The target is a bacterial toxin of the VapC family, part of a type II toxin-antitoxin system. The binding site is a largely helical surface where hydrophobic side chains lie beside acidic ones, and the binder is a 115-residue nanobody.

Target sequence: MIVLDTNVVSELMHAEPDVHVVSWLDAQQASTLCITAVTAAELFYGVERMASGKRRMRIASAIADMLEFDFADRVLPFDVSSSLEYGRIVGQREQLGHRIGMADAMIAATALSTGASLFATRNTKDFTDTDLRLVNPWISA

Starting nanobody: EVQLVESGGGLVQAGESLRLSCAASGSLSDFRTVGWYRQPPGKQREGVAAIDGRGDIEYAESVKGRFAISKANAKNTVYLQMNSLRPEDTAVYYCKVEIFFRSYWGQGTQVTVSS

Numbering is sequential along each chain and follows no antibody scheme. At the start, the binder's CDR1 loop meets target Q28 to A30 and F69, CDR2 also touches F69, and CDR3 covers a patch including target M13, V22, L33, M66 and F71. All structures and outcomes here are computed, with no laboratory measurement behind them.

## Round 1: T33S

Binder T33, in CDR1, has no stable contact with the target. Replacing it with serine leaves predicted affinity about the same. Serine makes no lasting contact either, so the lost methyl group seems to matter little. The starting design is retained.

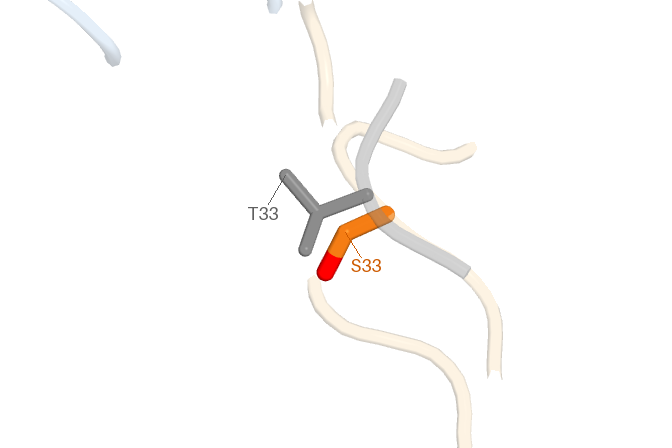
T33S, with no target residue close enough to draw; close-ups show old side chains in gray, new ones in orange and target residues in blue. The close-ups each come from a single predicted structure, whose polar contacts are dashed; the discussion ignores those that don't recur across predictions.

## Round 2: F101K

In CDR3, F101 lies against target M13, A62 and M66. With lysine here, predicted affinity falls. Lysine still reaches M13 and A62 but loses M66, and binder I99 loses its contact with target D70. A charged group is probably ill suited to this nonpolar patch.

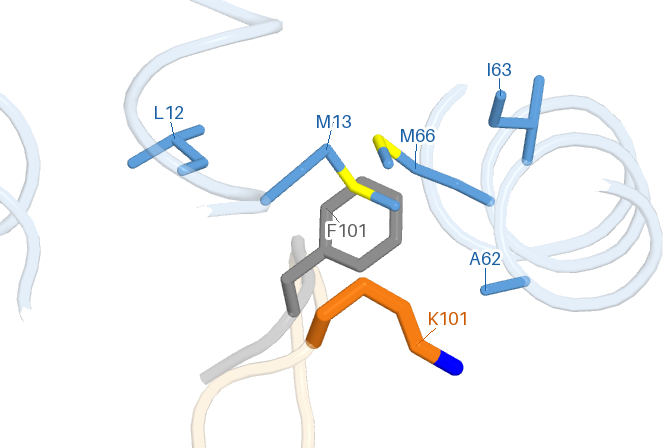
F101K beside target M13, A62 and M66.

## Round 3: R102D

The next CDR3 residue, R102, rests against target V22. Substituting aspartate is expected to reduce affinity sharply. The variant cannot be placed reliably on the target, so its contacts are unknown. Aspartate is much shorter than arginine, and its negative charge may be repelled by nearby target D26.

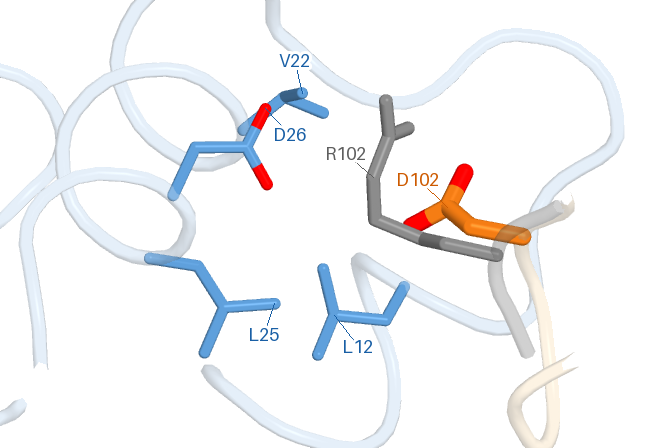
R102D overlaid on the earlier pose, near target V22 and D26.

## Round 4: F100Y

Binder F100, also in CDR3, contacts target A30, L33, D70 and F71, and its backbone hydrogen-bonds to D70. The tyrosine variant ranks lower. It keeps these contacts, touches target L25, and adds hydrogen bonds to target R74 and the A30 backbone. The added contacts do not explain the decline, though burying a hydroxyl in a mostly hydrophobic pocket may cost more than they return.

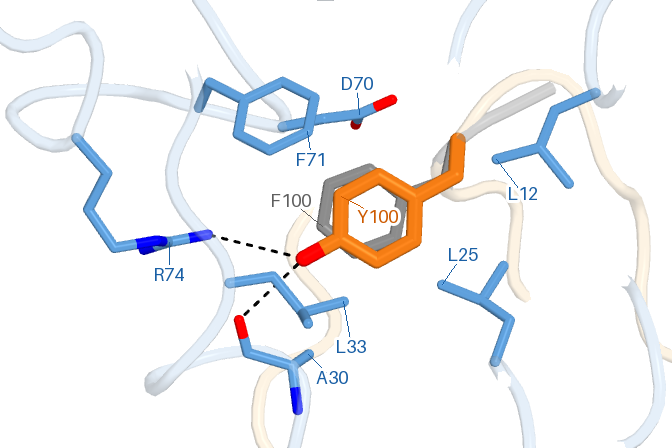
F100Y among target L25, A30, L33, D70, F71 and R74.

## Round 5: I99Y

I99 in CDR3 leans on target D70. Predicted affinity falls when it becomes tyrosine. No dependable pose emerges, so any cause is tentative, but the larger ring may crowd the interface or reshape the loop.

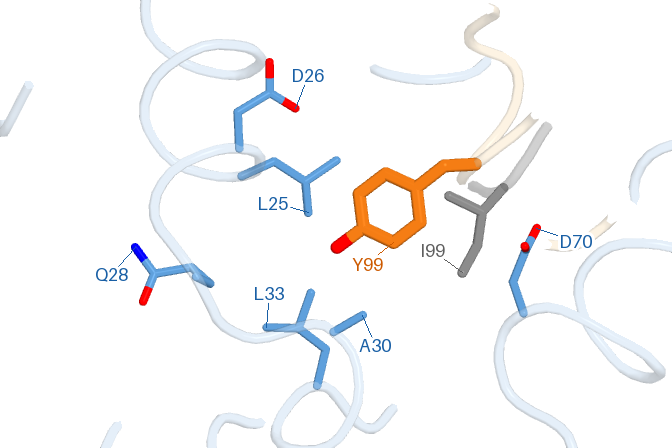
I99Y with target residues including A30, L33 and D70.

## Round 6: F101S

Serine replaces the binder ring that contacts target M13, A62 and M66. The design ranks about level with the best design so far, which stays in place. Serine only grazes target L12, M13, M66 and D70. The ring thus appears dispensable, which suggests that lysine's penalty in round 2 comes from its charge or length more than from lost packing.

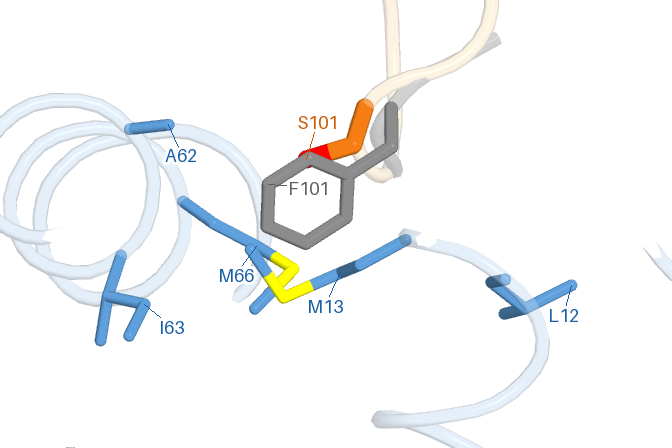
F101S near target L12, M13 and M66.

## Round 7: R102V

Valine takes the place of binder R102, the partner of target V22. This substitution is expected to reduce affinity, and the pose is uncertain. Since a neutral residue also fares poorly, repulsion is unlikely to be the whole story in round 3. Both replacements remove arginine's reach and positive charge, either of which may matter near target D26.

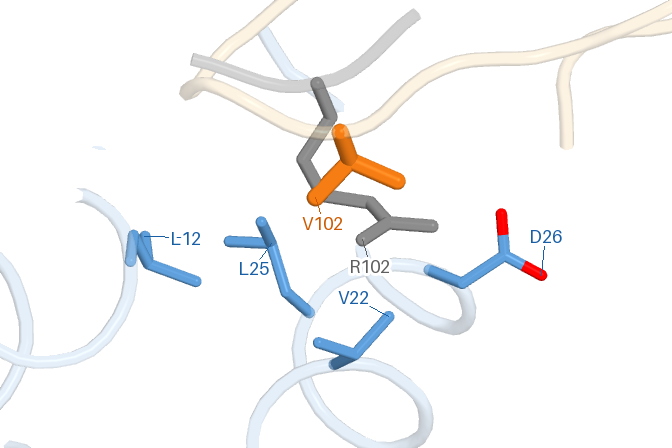
R102V near target V22, L25 and D26.

## Round 8: T33S, G53N and R54K

Three binder positions change together. T33 has no lasting target contact, while in CDR2, G53 brushes target F69 and R54 lies against it. Predicted affinity rises, and this becomes the best design so far.

N53 hydrogen-bonds to the backbone of target F69, and K54 contacts both E68 and F69, while S33 stays out of contact. Elsewhere, binder R32 gains packing and a salt bridge with target D70, and binder D30 meets target S31. Better polar pairing along this acidic stretch may account for the gain. T33S alone changes little, but no single substitution can be credited.

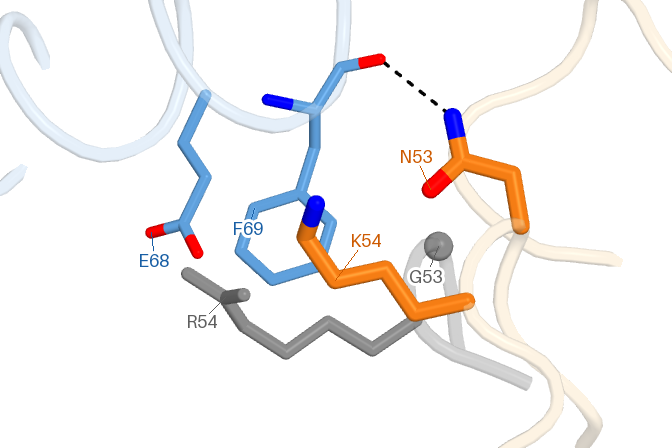
G53N and R54K beside target E68 and F69, with the old binder overlaid on the new pose.

## Round 9: V34M

V34 in CDR1 makes no persistent contact with the target. The methionine variant ranks higher and is carried forward. Methionine has no stable target contact either, yet the loop's contacts shift. Binder S27 gains target A27, and binder L28 gains target D26 and a backbone hydrogen bond to Q28, while binder D30 lets go of target S31. The effect is probably indirect, through the way CDR1 is supported.

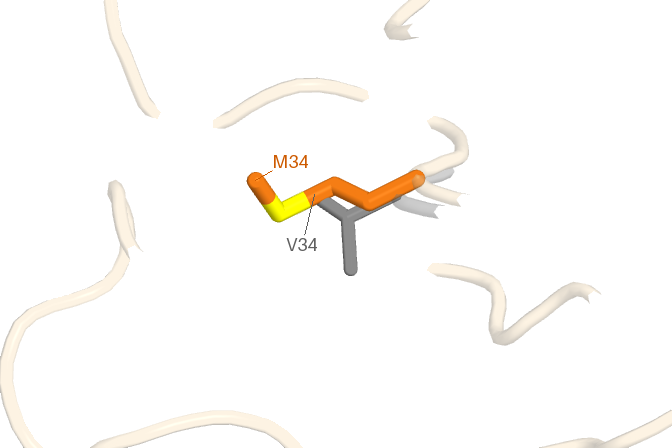
V34M, with no target residue near enough to be drawn.

## Round 10: F100E

Binder F100 now contacts target L25 as well as A30, L33, D70 and F71, and retains its backbone bond to D70. With glutamate, predicted affinity falls steeply, and no reliable binding geometry is found. A carboxylate would sit among hydrophobic residues and beside acidic D70. Together with round 4, this suggests that the pocket prefers a wholly nonpolar side chain.

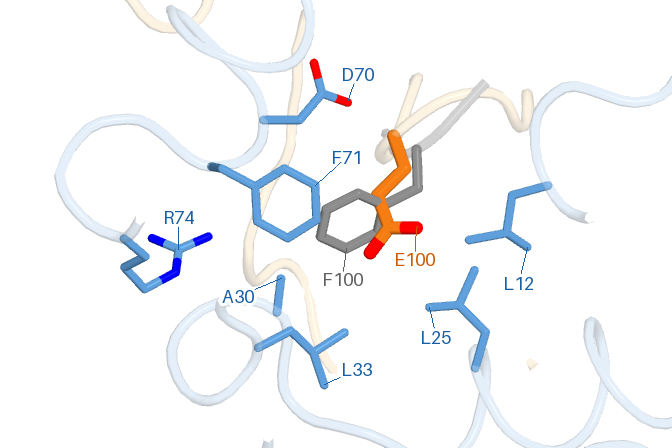
F100E overlaid on the earlier pose, among target L25, L33, D70 and F71.

## Round 11: L28Y

L28 in CDR1 contacts target D26 and A30 and forms backbone-to-backbone hydrogen bonds with D26 and Q28. Tyrosine here ranks far lower. It keeps the packing and hydrogen-bonds to D26 and the backbone of target L25, but the original backbone pairing disappears. Binder I99 and Y104 lose their packing against target D70 and D26, respectively, although binder R32 gains a salt bridge to target D65. The bulkier ring seems to disturb both CDR1 and CDR3.

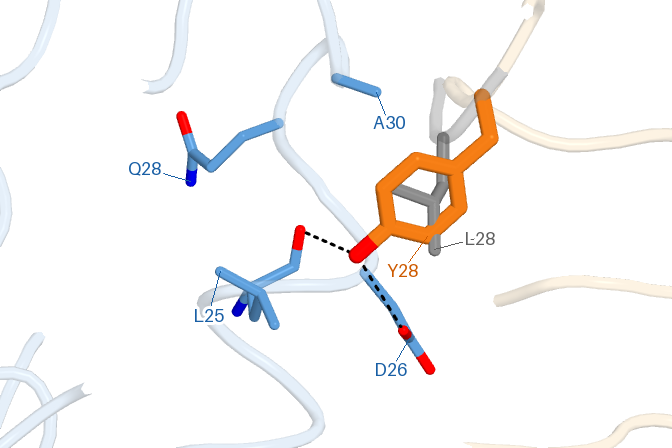
L28Y beside target L25, D26, Q28 and A30.

## Round 12: N53Y

Binder N53 hydrogen-bonds to the backbone of target F69. Changing it to tyrosine is expected to reduce affinity greatly. The ring lies against target D65 and F69 and hydrogen-bonds to D65 instead. Binder K54 and R102 gain salt bridges to target D65 and D26, but binder S27 and L28 lose the contacts gained in round 9. The large ring may shift the whole binder, at a cost the new salt bridges do not offset.

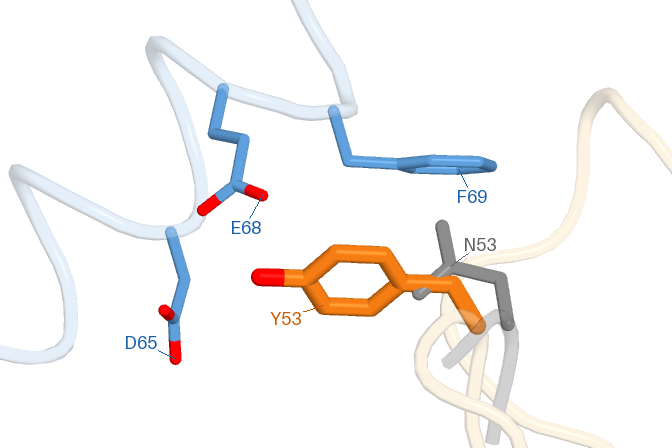
N53Y near target D65, E68 and F69, with the old binder overlaid on the new pose.

## Round 13: D52S

D52 in CDR2 makes only glancing contact with target F69. Predicted affinity is essentially unchanged with serine, and the substitution is not kept. Serine sits more closely against F69, but neither that contact nor the removal of a negative charge appears to count for much.

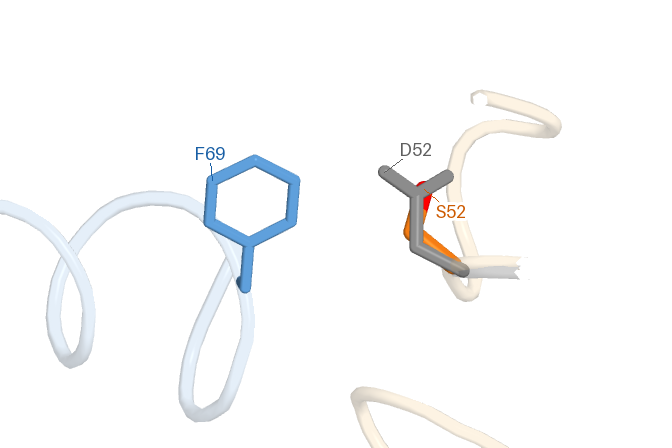
D52S next to target F69.

## Round 14: S29I

S29 in CDR1 just grazes target A30. Isoleucine is expected to enhance affinity, and this variant becomes the best design so far. Its own contact with A30 remains marginal, but neighboring binder L28 now reaches target L25. The branched side chain may steady the loop and help seat L28.

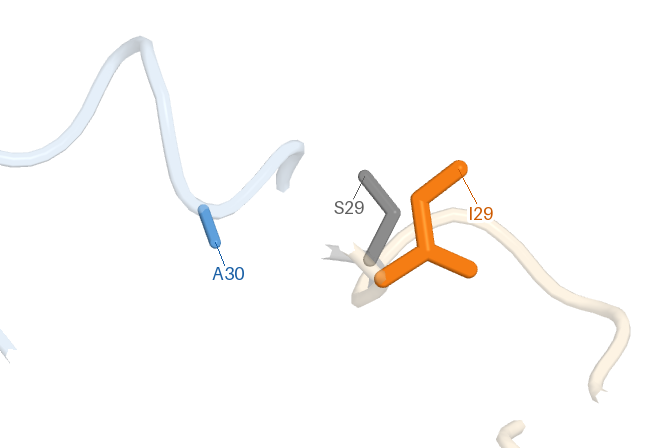
S29I next to target A30.

## Round 15: S27H

Binder S27, in the same loop, touches target A27 and Q28 and hydrogen-bonds to the A27 backbone. The histidine variant ranks much lower. It keeps both contacts but loses the hydrogen bond, and binder L28 loses its backbone bond to target Q28. Binder R32 again gains a salt bridge to target D65. A small hydroxyl-bearing residue probably lets the two backbones approach in a way the ring cannot.

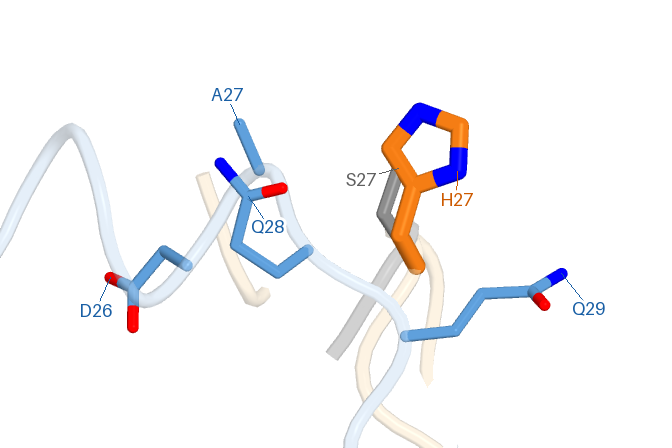
S27H beside target A27, Q28 and Q29.

## Round 16: D52N, N53K and F101W

Before these three substitutions, binder D52 brushes target F69, N53 hydrogen-bonds to its backbone, and F101 contacts target L12, M13, A62 and M66. Predicted affinity falls sharply. N52 and K53 preserve their predecessors' contacts, while W101 gains target V9 and I63 and loses L12. Tryptophan may be too large, or lysine a poor replacement for asparagine, but the contacts give no clear cause and none of the three is tested alone.

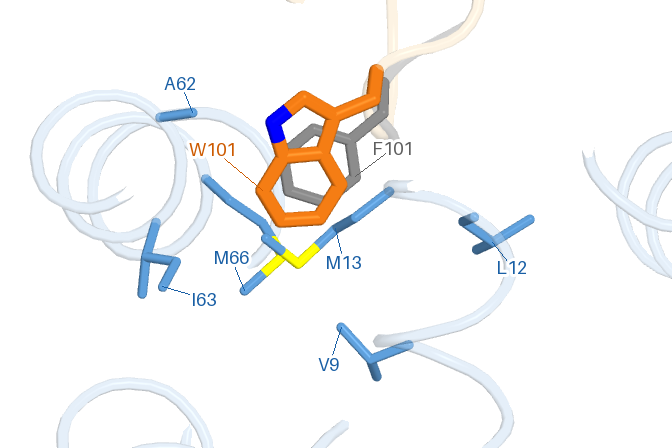
F101W among target V9, L12, M13, A62, I63 and M66.

## What the predictions favor

The best design overall comes from round 14 and carries S29I, T33S, V34M, G53N and R54K. It ranks far above the start, and its interface is predicted with confidence.

Final nanobody: EVQLVESGGGLVQAGESLRLSCAASGSLIDFRSMGWYRQPPGKQREGVAAIDNKGDIEYAESVKGRFAISKANAKNTVYLQMNSLRPEDTAVYYCKVEIFFRSYWGQGTQVTVSS

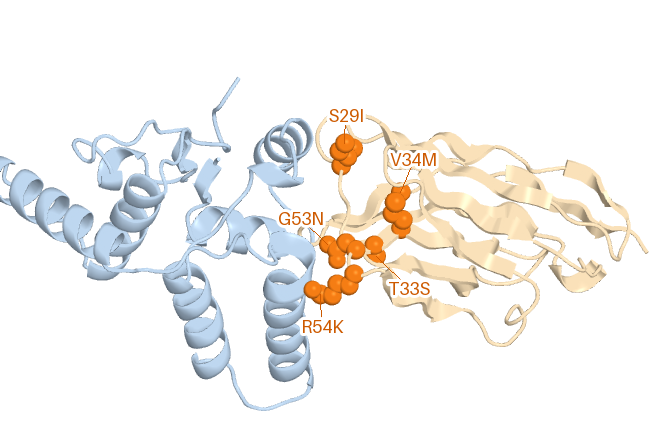
The final complex, with the target in pale blue, the binder in pale orange and side chains that differ from the start as orange spheres.

In CDR3, the predictions favor phenylalanine at binder position 100, in the pocket formed by target L25, A30, L33 and F71, and a long, positive arginine at 102, near target V22 and D26. Isoleucine is preferred to tyrosine at 99, and binder Y104 supplies a hydrogen bond to target D26. Position 101 accepts phenylalanine or serine, both uncharged.

In CDR1, they favor a small serine at 27 and leucine at 28, lying close along the target backbone at A27 and Q28, with hydrophobic residues at 29 and 34 that seem to help indirectly. Along target E68 to D70, the favored combination is binder R32, N53 and K54, which provides positive charge and a hydrogen bond to the F69 backbone.

The predictions argue against acidic residues at binder positions 100 and 102, lysine at 101, and bulky rings at 27, 28, 53 and 99. Extra hydrogen bonds and salt bridges are no guarantee of higher predicted affinity, particularly when they come at the expense of CDR1's backbone contacts with the target.